The target is a four helix bundle protein from the Terrabacteria group: MSDYRTLDVWQLSHATRLEIYRLTASYPSSEQFGLISQTRRAASSITSNVAEGAGRGSRREYGRFLSYAIGSANETEDHLLLARDLGYLQPDTWRSITERLERIRSMLIRLRSYLLSAPNDAYPTTGNG

The starting antibody Fv, with its heavy and light chains each numbered sequentially: VH: QVQLVQSGAEVKKPGESVKVSCKASGYTFTDYIMHWVRQAPGQGLEWMGWIFPNRDGTQYNEKFKGRVTITADKSTSTAYMELSSLRSEDTAVYYCAREGERGAYWGQGTTVTVSS VL: DIQMTQSPSSLSASVGDRVTITCKASQNVIKFLAWYQQKPGKAPKLLISSATSLQSGVPSRFSGSGSGTDFTLTISSLQPEDFATYFCQQYLYERLTFGQGTKVEIK

Modelled complex:
Amino acid sequence: MSDYRTLDVWQLSHATRLEIYRLTASYPSSEQFGLISQTRRAASSITSNVAEGAGRGSRREYGRFLSYAIGSANETEDHLLLARDLGYLQPDTWRSITERLERIRSMLIRLRSYLLSAPNDAYPTTGNG
Amino acid sequence: QVQLVQSGAEVKKPGESVKVSCKASGYTFTDYIMHWVRQAPGQGLEWMGWIFPNRDGTQYNEKFKGRVTITADKSTSTAYMELSSLRSEDTAVYYCAREGERGAYWGQGTTVTVSS
Amino acid sequence: DIQMTQSPSSLSASVGDRVTITCKASQNVIKFLAWYQQKPGKAPKLLISSATSLQSGVPSRFSGSGSGTDFTLTISSLQPEDFATYFCQQYLYERLTFGQGTKVEIK
């Protein structure tokens, strides 16, 4: 998986999954195989789908895995909303991480749009410096 | 070609509201977060908030909480920033800026002057 | 919230000089740090993202370095068009914050 770790979206998603592991560690132990496990898996699936897509041999396949990553971001948001409503997350904490998920979704969507709709142009980059 | 065209300069009195528009073209409006940033005369850049038009998700700088509203109209590819209860220290140039990998694209800026 | 502190706040330099501007984050921002250039009356222009990644069309005399909390923008040989104000900006956290700026002036 040579270059996926250099992608901004992967790094932001990885930082987010680390924070989710920290946050879910303070949930009630009764949630160990419920919300704790489910939320951690969904958050990890964001980074995993980016890594898997980056290893594929076509733009179409890469884009498909970015769609899966977007779905995982949505699932993570859903679990975090439930955790907030159950009182496991403070509202400010929930808002902070949910807003970061919006940024992650934007990055995934525009990378996918570039890969699926750009016929011959290079992917727009932040530079090759 | 990406363009962000902002509405014209405004002169306001304290206590009024201002709504600045930012019309986007040359890209898929719903794919990109739009930021609002202001700059008071002789001062640095101050982030106000953003909107992701795809889902209407927003985030605001807590300094402006309750006074700023950011919206988007997908049918016209236009983002809006409304600042209420204006004060003299709100005098600034207000920018929209689209997040992106090839560099941020900034609007031309909208000067808002708040004077009594 | 994250404070971004630039140093120096202003400097005077001659064409051809090497210019170094530093930016310190109050918390670890990993590599989610951008540098902008702004000329009077103009919108800011993105120079560098991800701490080190030079934007397309930006001259190679500009470079960025650092990670975590300490970051540097370097102009290896200052040109007349480089006299401007430079800002750092973090984008790891949901609230984006900018440094206060560094004004680079002709000596």

Every structure and outcome here is a computed view of the interface, and none was measured in a lab.

What does isoleucine do in place of heavy Thr58, a CDR-H2 residue that only grazes target Glu99?

Result: The mutant ranks lower, so the starting design remains the template, the best design so far. No reliable pose emerges, leaving the cause unexplained.

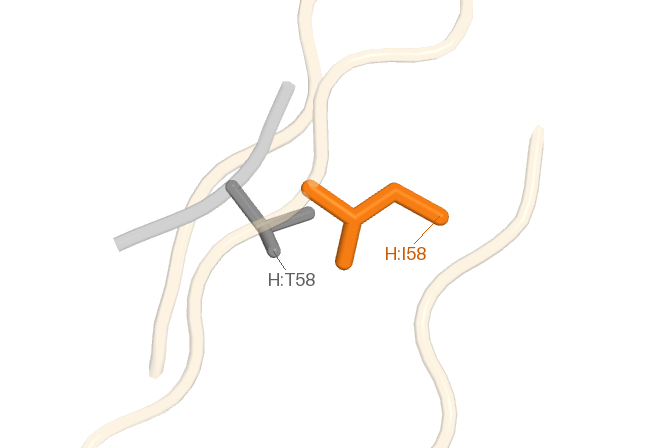
Isoleucine in place of heavy Thr58, with no target residue near enough to draw; close-ups show old side chains in gray, new ones in orange and target residues in blue. Dashes in these pictures mark polar contacts in a single prediction; a bond that most other predictions lack is treated as absent in the text.

Heavy Gly100 brushes target Arg110, and light Tyr93 brushes target Arg100. What happens with glutamine in place of Gly100 and glutamate in place of Tyr93?

Result: Predicted binding is much weaker, and neither edit is kept. The mutant cannot be placed on the target with confidence, and either edit could be responsible.

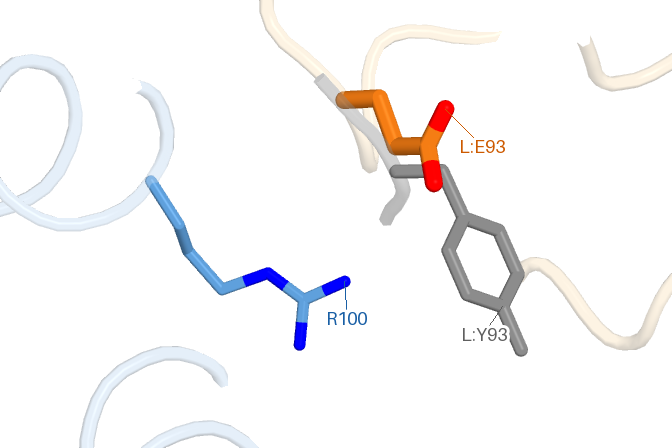
Glutamate in place of light Tyr93, with target Arg100.

Light Ser50, in CDR-L2, hydrogen-bonds to target Asp8. How does threonine fare in its place?

Result: The edit is predicted to be very damaging, so serine stays. Threonine retains a hydroxyl, and its extra methyl may crowd the site, but the pose is too uncertain to show this.

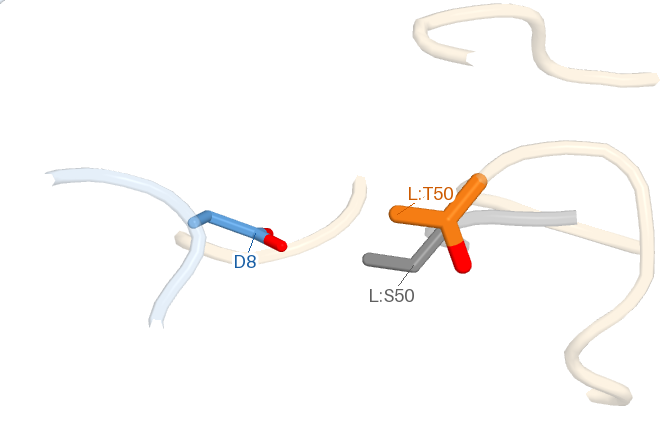
Threonine in place of light Ser50, with target Asp8.

What about leucine in place of light Phe32, whose ring reaches from CDR-L1 to target Gln11 and Leu12?

Result: This mutant ranks higher and becomes the template. Leucine rests against target Asp8 and Leu12. Light Tyr91 gains a hydrogen bond to Asp8, while light Lys31 loses its salt bridge there and its contact with Gln11. Heavy Ile33 gains a backbone hydrogen bond with target Ser106. The smaller hydrophobic side chain probably lets both chains settle more favorably against the helices.

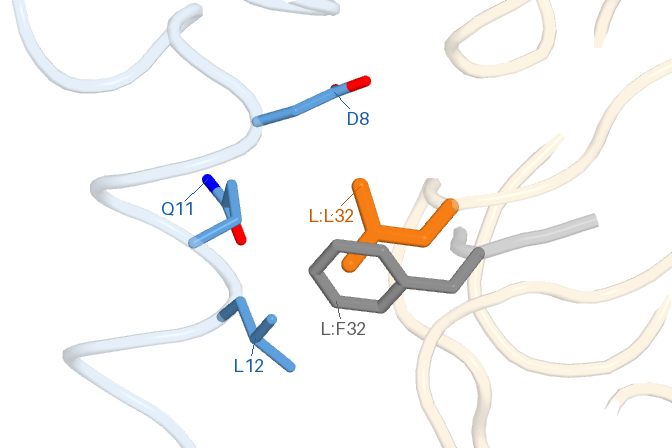
Leucine in place of light Phe32, with target Asp8, Gln11 and Leu12.

In CDR-L3, light Leu92 skims target Leu12, Ala15 and Arg103. Light Glu94 hydrogen-bonds to target Ser96 and pairs with Arg100, but lies near the target's negatively charged Glu99. What follows from tyrosine in place of Leu92 and serine in place of Glu94?

Result: The pair is predicted to boost binding and is carried forward. Tyrosine packs against target Leu12, Ala15 and Arg100, serine meets target Arg103, and light Ile30 now reaches target Gln11. Fuller packing and relief of charge repulsion may outweigh the lost salt bridge, though neither edit can be credited alone.

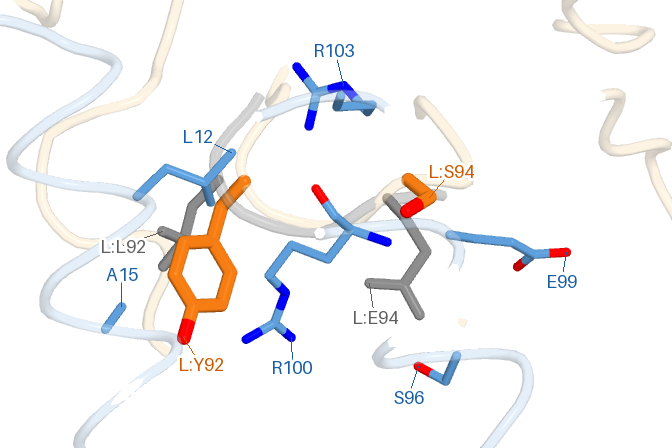
Tyrosine in place of light Leu92 and serine in place of light Glu94, with target Leu12, Ala15, Ser96, Glu99, Arg100 and Arg103.

Light Tyr91 lies against target Asp8, hydrogen-bonds to it, and makes a backbone hydrogen bond with target Arg103. What does lysine do in its place?

Result: Predicted binding is weaker, and the template keeps tyrosine. The backbone bond survives, but both interactions with Asp8 disappear. A complementary charge apparently cannot replace the positioned ring and hydroxyl.

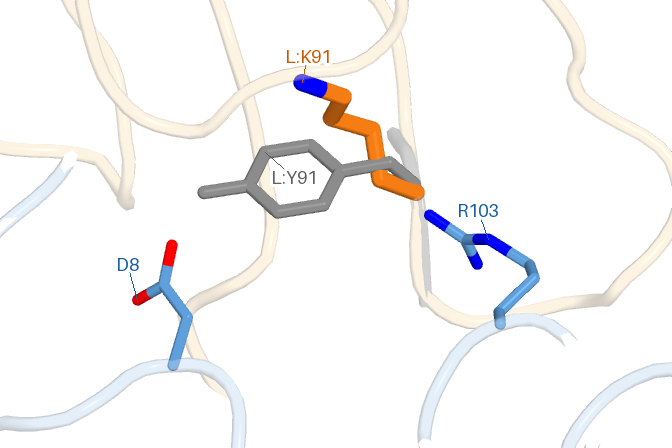
Lysine in place of light Tyr91, with target Asp8 and Arg103.

Heavy Arg55, in CDR-H2, forms salt bridges with target Glu77 and Glu102, close to target Arg105. What comes of asparagine in place of Arg55, together with proline in place of light Tyr91, the partner of target Asp8 and Arg103?

Result: The mutant ranks far lower and is set aside. Asparagine hydrogen-bonds to Glu102 but cannot form the salt bridges, and proline retains only the backbone bond with Arg103. Both edits give up interactions with acidic target residues, so both may contribute.

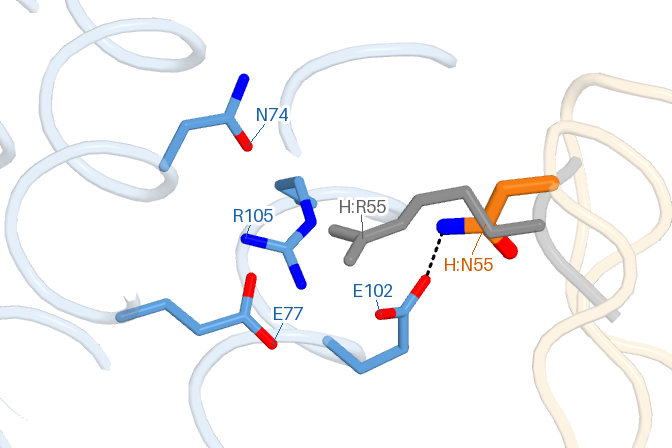
Asparagine in place of heavy Arg55, with target Asn74, Glu77, Glu102 and Arg105.

How does leucine fare in place of heavy Tyr32, a CDR-H1 residue lying against target Arg110?

Result: It is predicted to diminish binding sharply, so tyrosine stays. Leucine still touches Arg110, while heavy Glu101 loses contact with target Asn128. These changes hardly explain so large a drop, although a flat aromatic ring may suit arginine's charged group better than a branched aliphatic chain does.

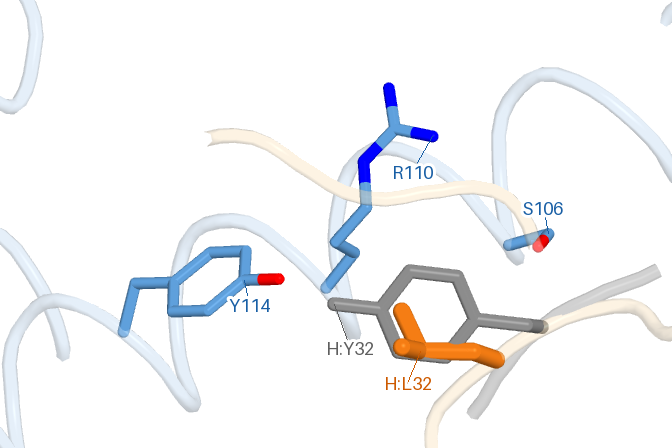
Leucine in place of heavy Tyr32, with target Ser106, Arg110 and Tyr114.

Heavy Gly100, in CDR-H3, grazes target Arg110, and light Tyr91 engages target Asp8 and Arg103. What happens with alanine in place of Gly100 and aspartate in place of Tyr91?

Result: Together they are predicted to be highly damaging, and the template is unchanged. Alanine makes a backbone hydrogen bond with Arg103 and aspartate forms a salt bridge to it, but position 91 no longer contacts Asp8. Heavy Asp31 also loses its backbone bond with target Ser106. The loss at Asp8, shared with lysine and proline, is a plausible cause, though replacing the flexible glycine may also cost something.

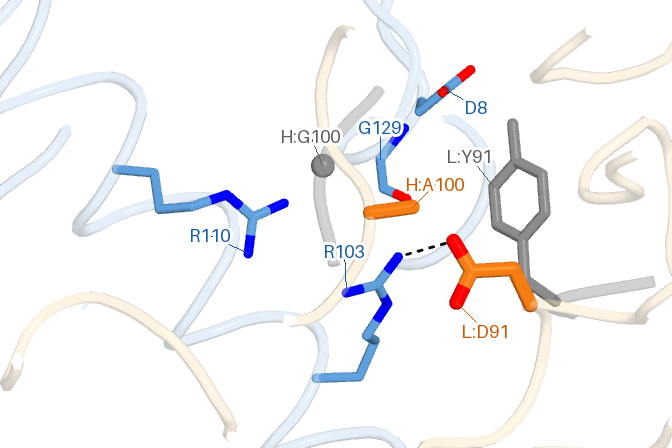
Aspartate in place of light Tyr91 and alanine in place of heavy Gly100, with target Asp8, Arg103, Arg110 and Gly129.

Heavy Phe52, in CDR-H2, spans target Glu102, Ser106 and Ile109. What is the effect of leucine in its place?

Result: This mutant ranks lower and is dropped. Leucine makes only glancing contact with Glu102, and heavy Asp31, Ile33 and Trp50 lose contacts along the same helix. The broad ring seems to cover successive helical turns in a way leucine cannot.

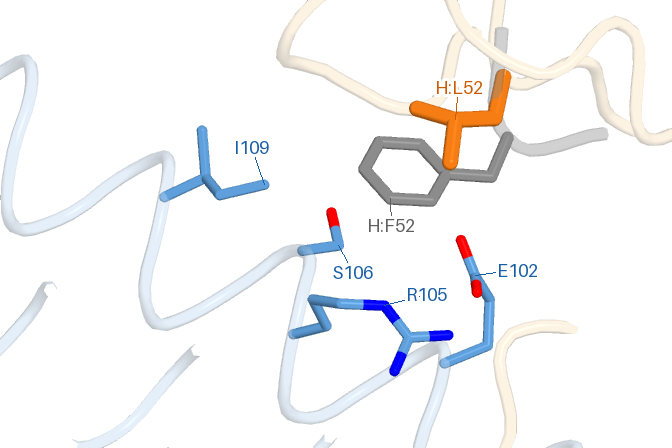
Leucine in place of heavy Phe52, with target Glu102, Arg105, Ser106 and Ile109.

Heavy Gly57 just reaches target Glu102, light Tyr93 skims target Arg100 and Arg103, and light Lys31 and Thr52 have no lasting target contact. What follows from serine in place of Gly57, threonine in place of Lys31, serine in place of Thr52 and arginine in place of Tyr93?

Result: Predicted binding is stronger, and all four edits enter the template. Heavy Ser57 packs against and hydrogen-bonds to target Glu102. Light Thr31 brushes target Gln11, light Ser52 stays unengaged, and light Arg93 sits near the like charge of target Arg100. The new hydrogen bond is a possible source of the gain, but no mutant isolates it.

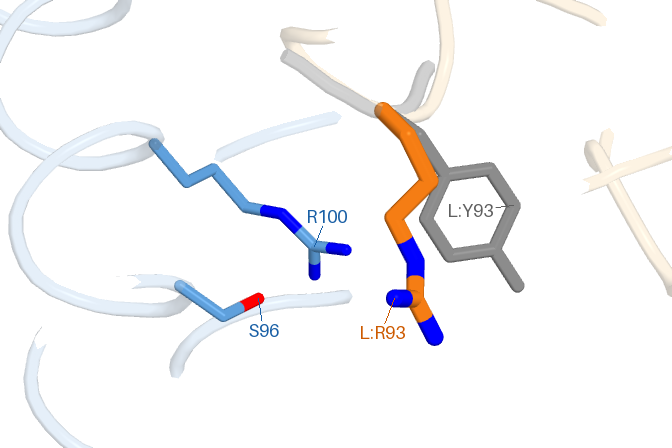
Arginine in place of light Tyr93, with target Ser96 and Arg100.

What does leucine do in place of light Ile30, which touches target Gln11 from CDR-L1?

Result: The edit is predicted to be tolerated, ranking about the same, and the template retains isoleucine. Leucine still meets Gln11, though light Tyr92 loses contact with target Ala15. Either branched shape appears to fit here.

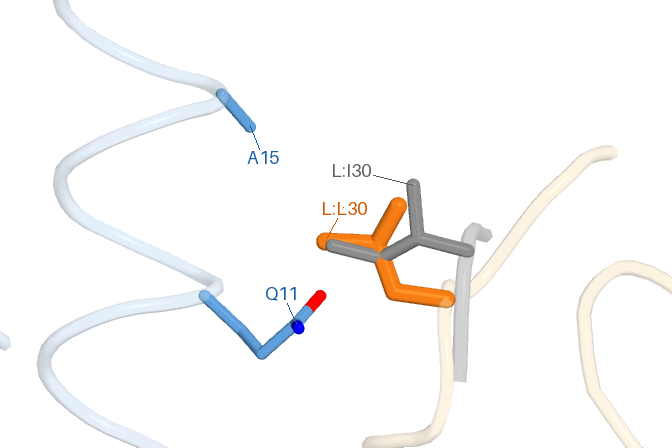
Leucine in place of light Ile30, with target Gln11 and Ala15.

Heavy Pro53, in CDR-H2, has no persistent contact with the target. What happens with leucine in its place?

Result: The edit is predicted to be advantageous and is kept. Leucine makes no stable target contact either, but the binder shifts. Heavy Asp31 and Tyr32 gain packing against target Ser113, and heavy Asn54 against target Ile109, while some contacts with target Glu102, Arg103 and Ser106 are lost. The effect looks indirect, perhaps because removing proline's backbone constraint lets the loop reseat.

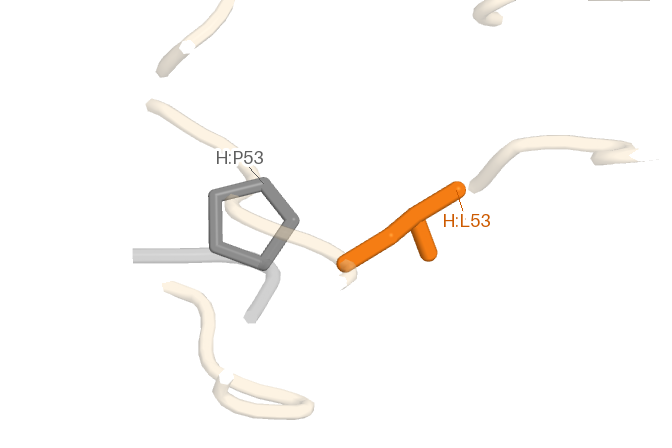
Leucine in place of heavy Pro53, with no target residue near enough to draw.

Heavy Asp31, in CDR-H1, rests on target Ile109 and Ser113 and hydrogen-bonds to the latter. How does asparagine fare in its place?

Result: Predicted binding is essentially unchanged, so aspartate stays. The pose moves, yet asparagine makes the same contacts, suggesting that size and hydrogen bonding matter more here than charge.

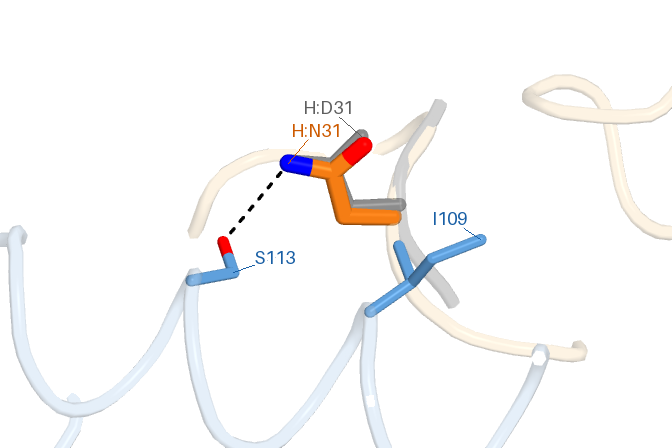
Asparagine in place of heavy Asp31, with target Ile109 and Ser113.

The best design overall carries heavy Leu53 and Ser57 with light Thr31, Leu32, Ser52, Tyr92, Arg93 and Ser94. It ranks far higher than the start, and its interface is predicted with confidence.

Its sequence: VH: QVQLVQSGAEVKKPGESVKVSCKASGYTFTDYIMHWVRQAPGQGLEWMGWIFLNRDSTQYNEKFKGRVTITADKSTSTAYMELSSLRSEDTAVYYCAREGERGAYWGQGTTVTVSS VL: DIQMTQSPSSLSASVGDRVTITCKASQNVITLLAWYQQKPGKAPKLLISSASSLQSGVPSRFSGSGSGTDFTLTISSLQPEDFATYFCQQYYRSRLTFGQGTKVEIK

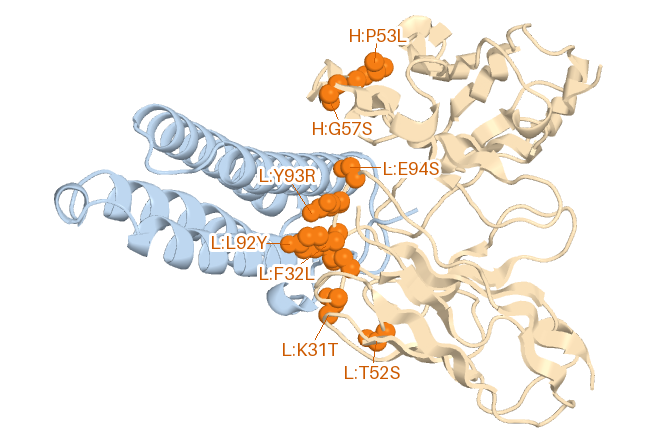
The final complex, with the target in pale blue, the binder in pale orange and side chains that differ from the start as orange spheres.

For this target, the predictions favor a heavy chain that combines complementary charges with aromatic packing. Heavy Glu99 pairs with target Arg103 and Arg110, heavy Glu101 also pairs with Arg110, and heavy Arg55 with target Glu102. Rings are preferred at heavy Tyr32, against target Arg110, and at heavy Phe52, over target Ser106 and Ile109. Heavy position 31 accepts aspartate or asparagine beside target Ser113, and leucine is favored over proline at heavy position 53.

On the light chain, they favor the hydroxyls of Ser50 and Tyr91 at target Asp8, leucine at position 32 against target Leu12, and isoleucine or leucine at position 30 beside target Gln11. Light Tyr92 and Ser94 are favored as a pair at target Arg100 and Arg103.

The predictions argue against trading either heavy-chain ring for leucine, replacing light Tyr91, or putting threonine in place of light Ser50 or isoleucine in place of heavy Thr58. Replacing heavy Gly100 or Arg55 also looks risky, although those edits appear only in combinations.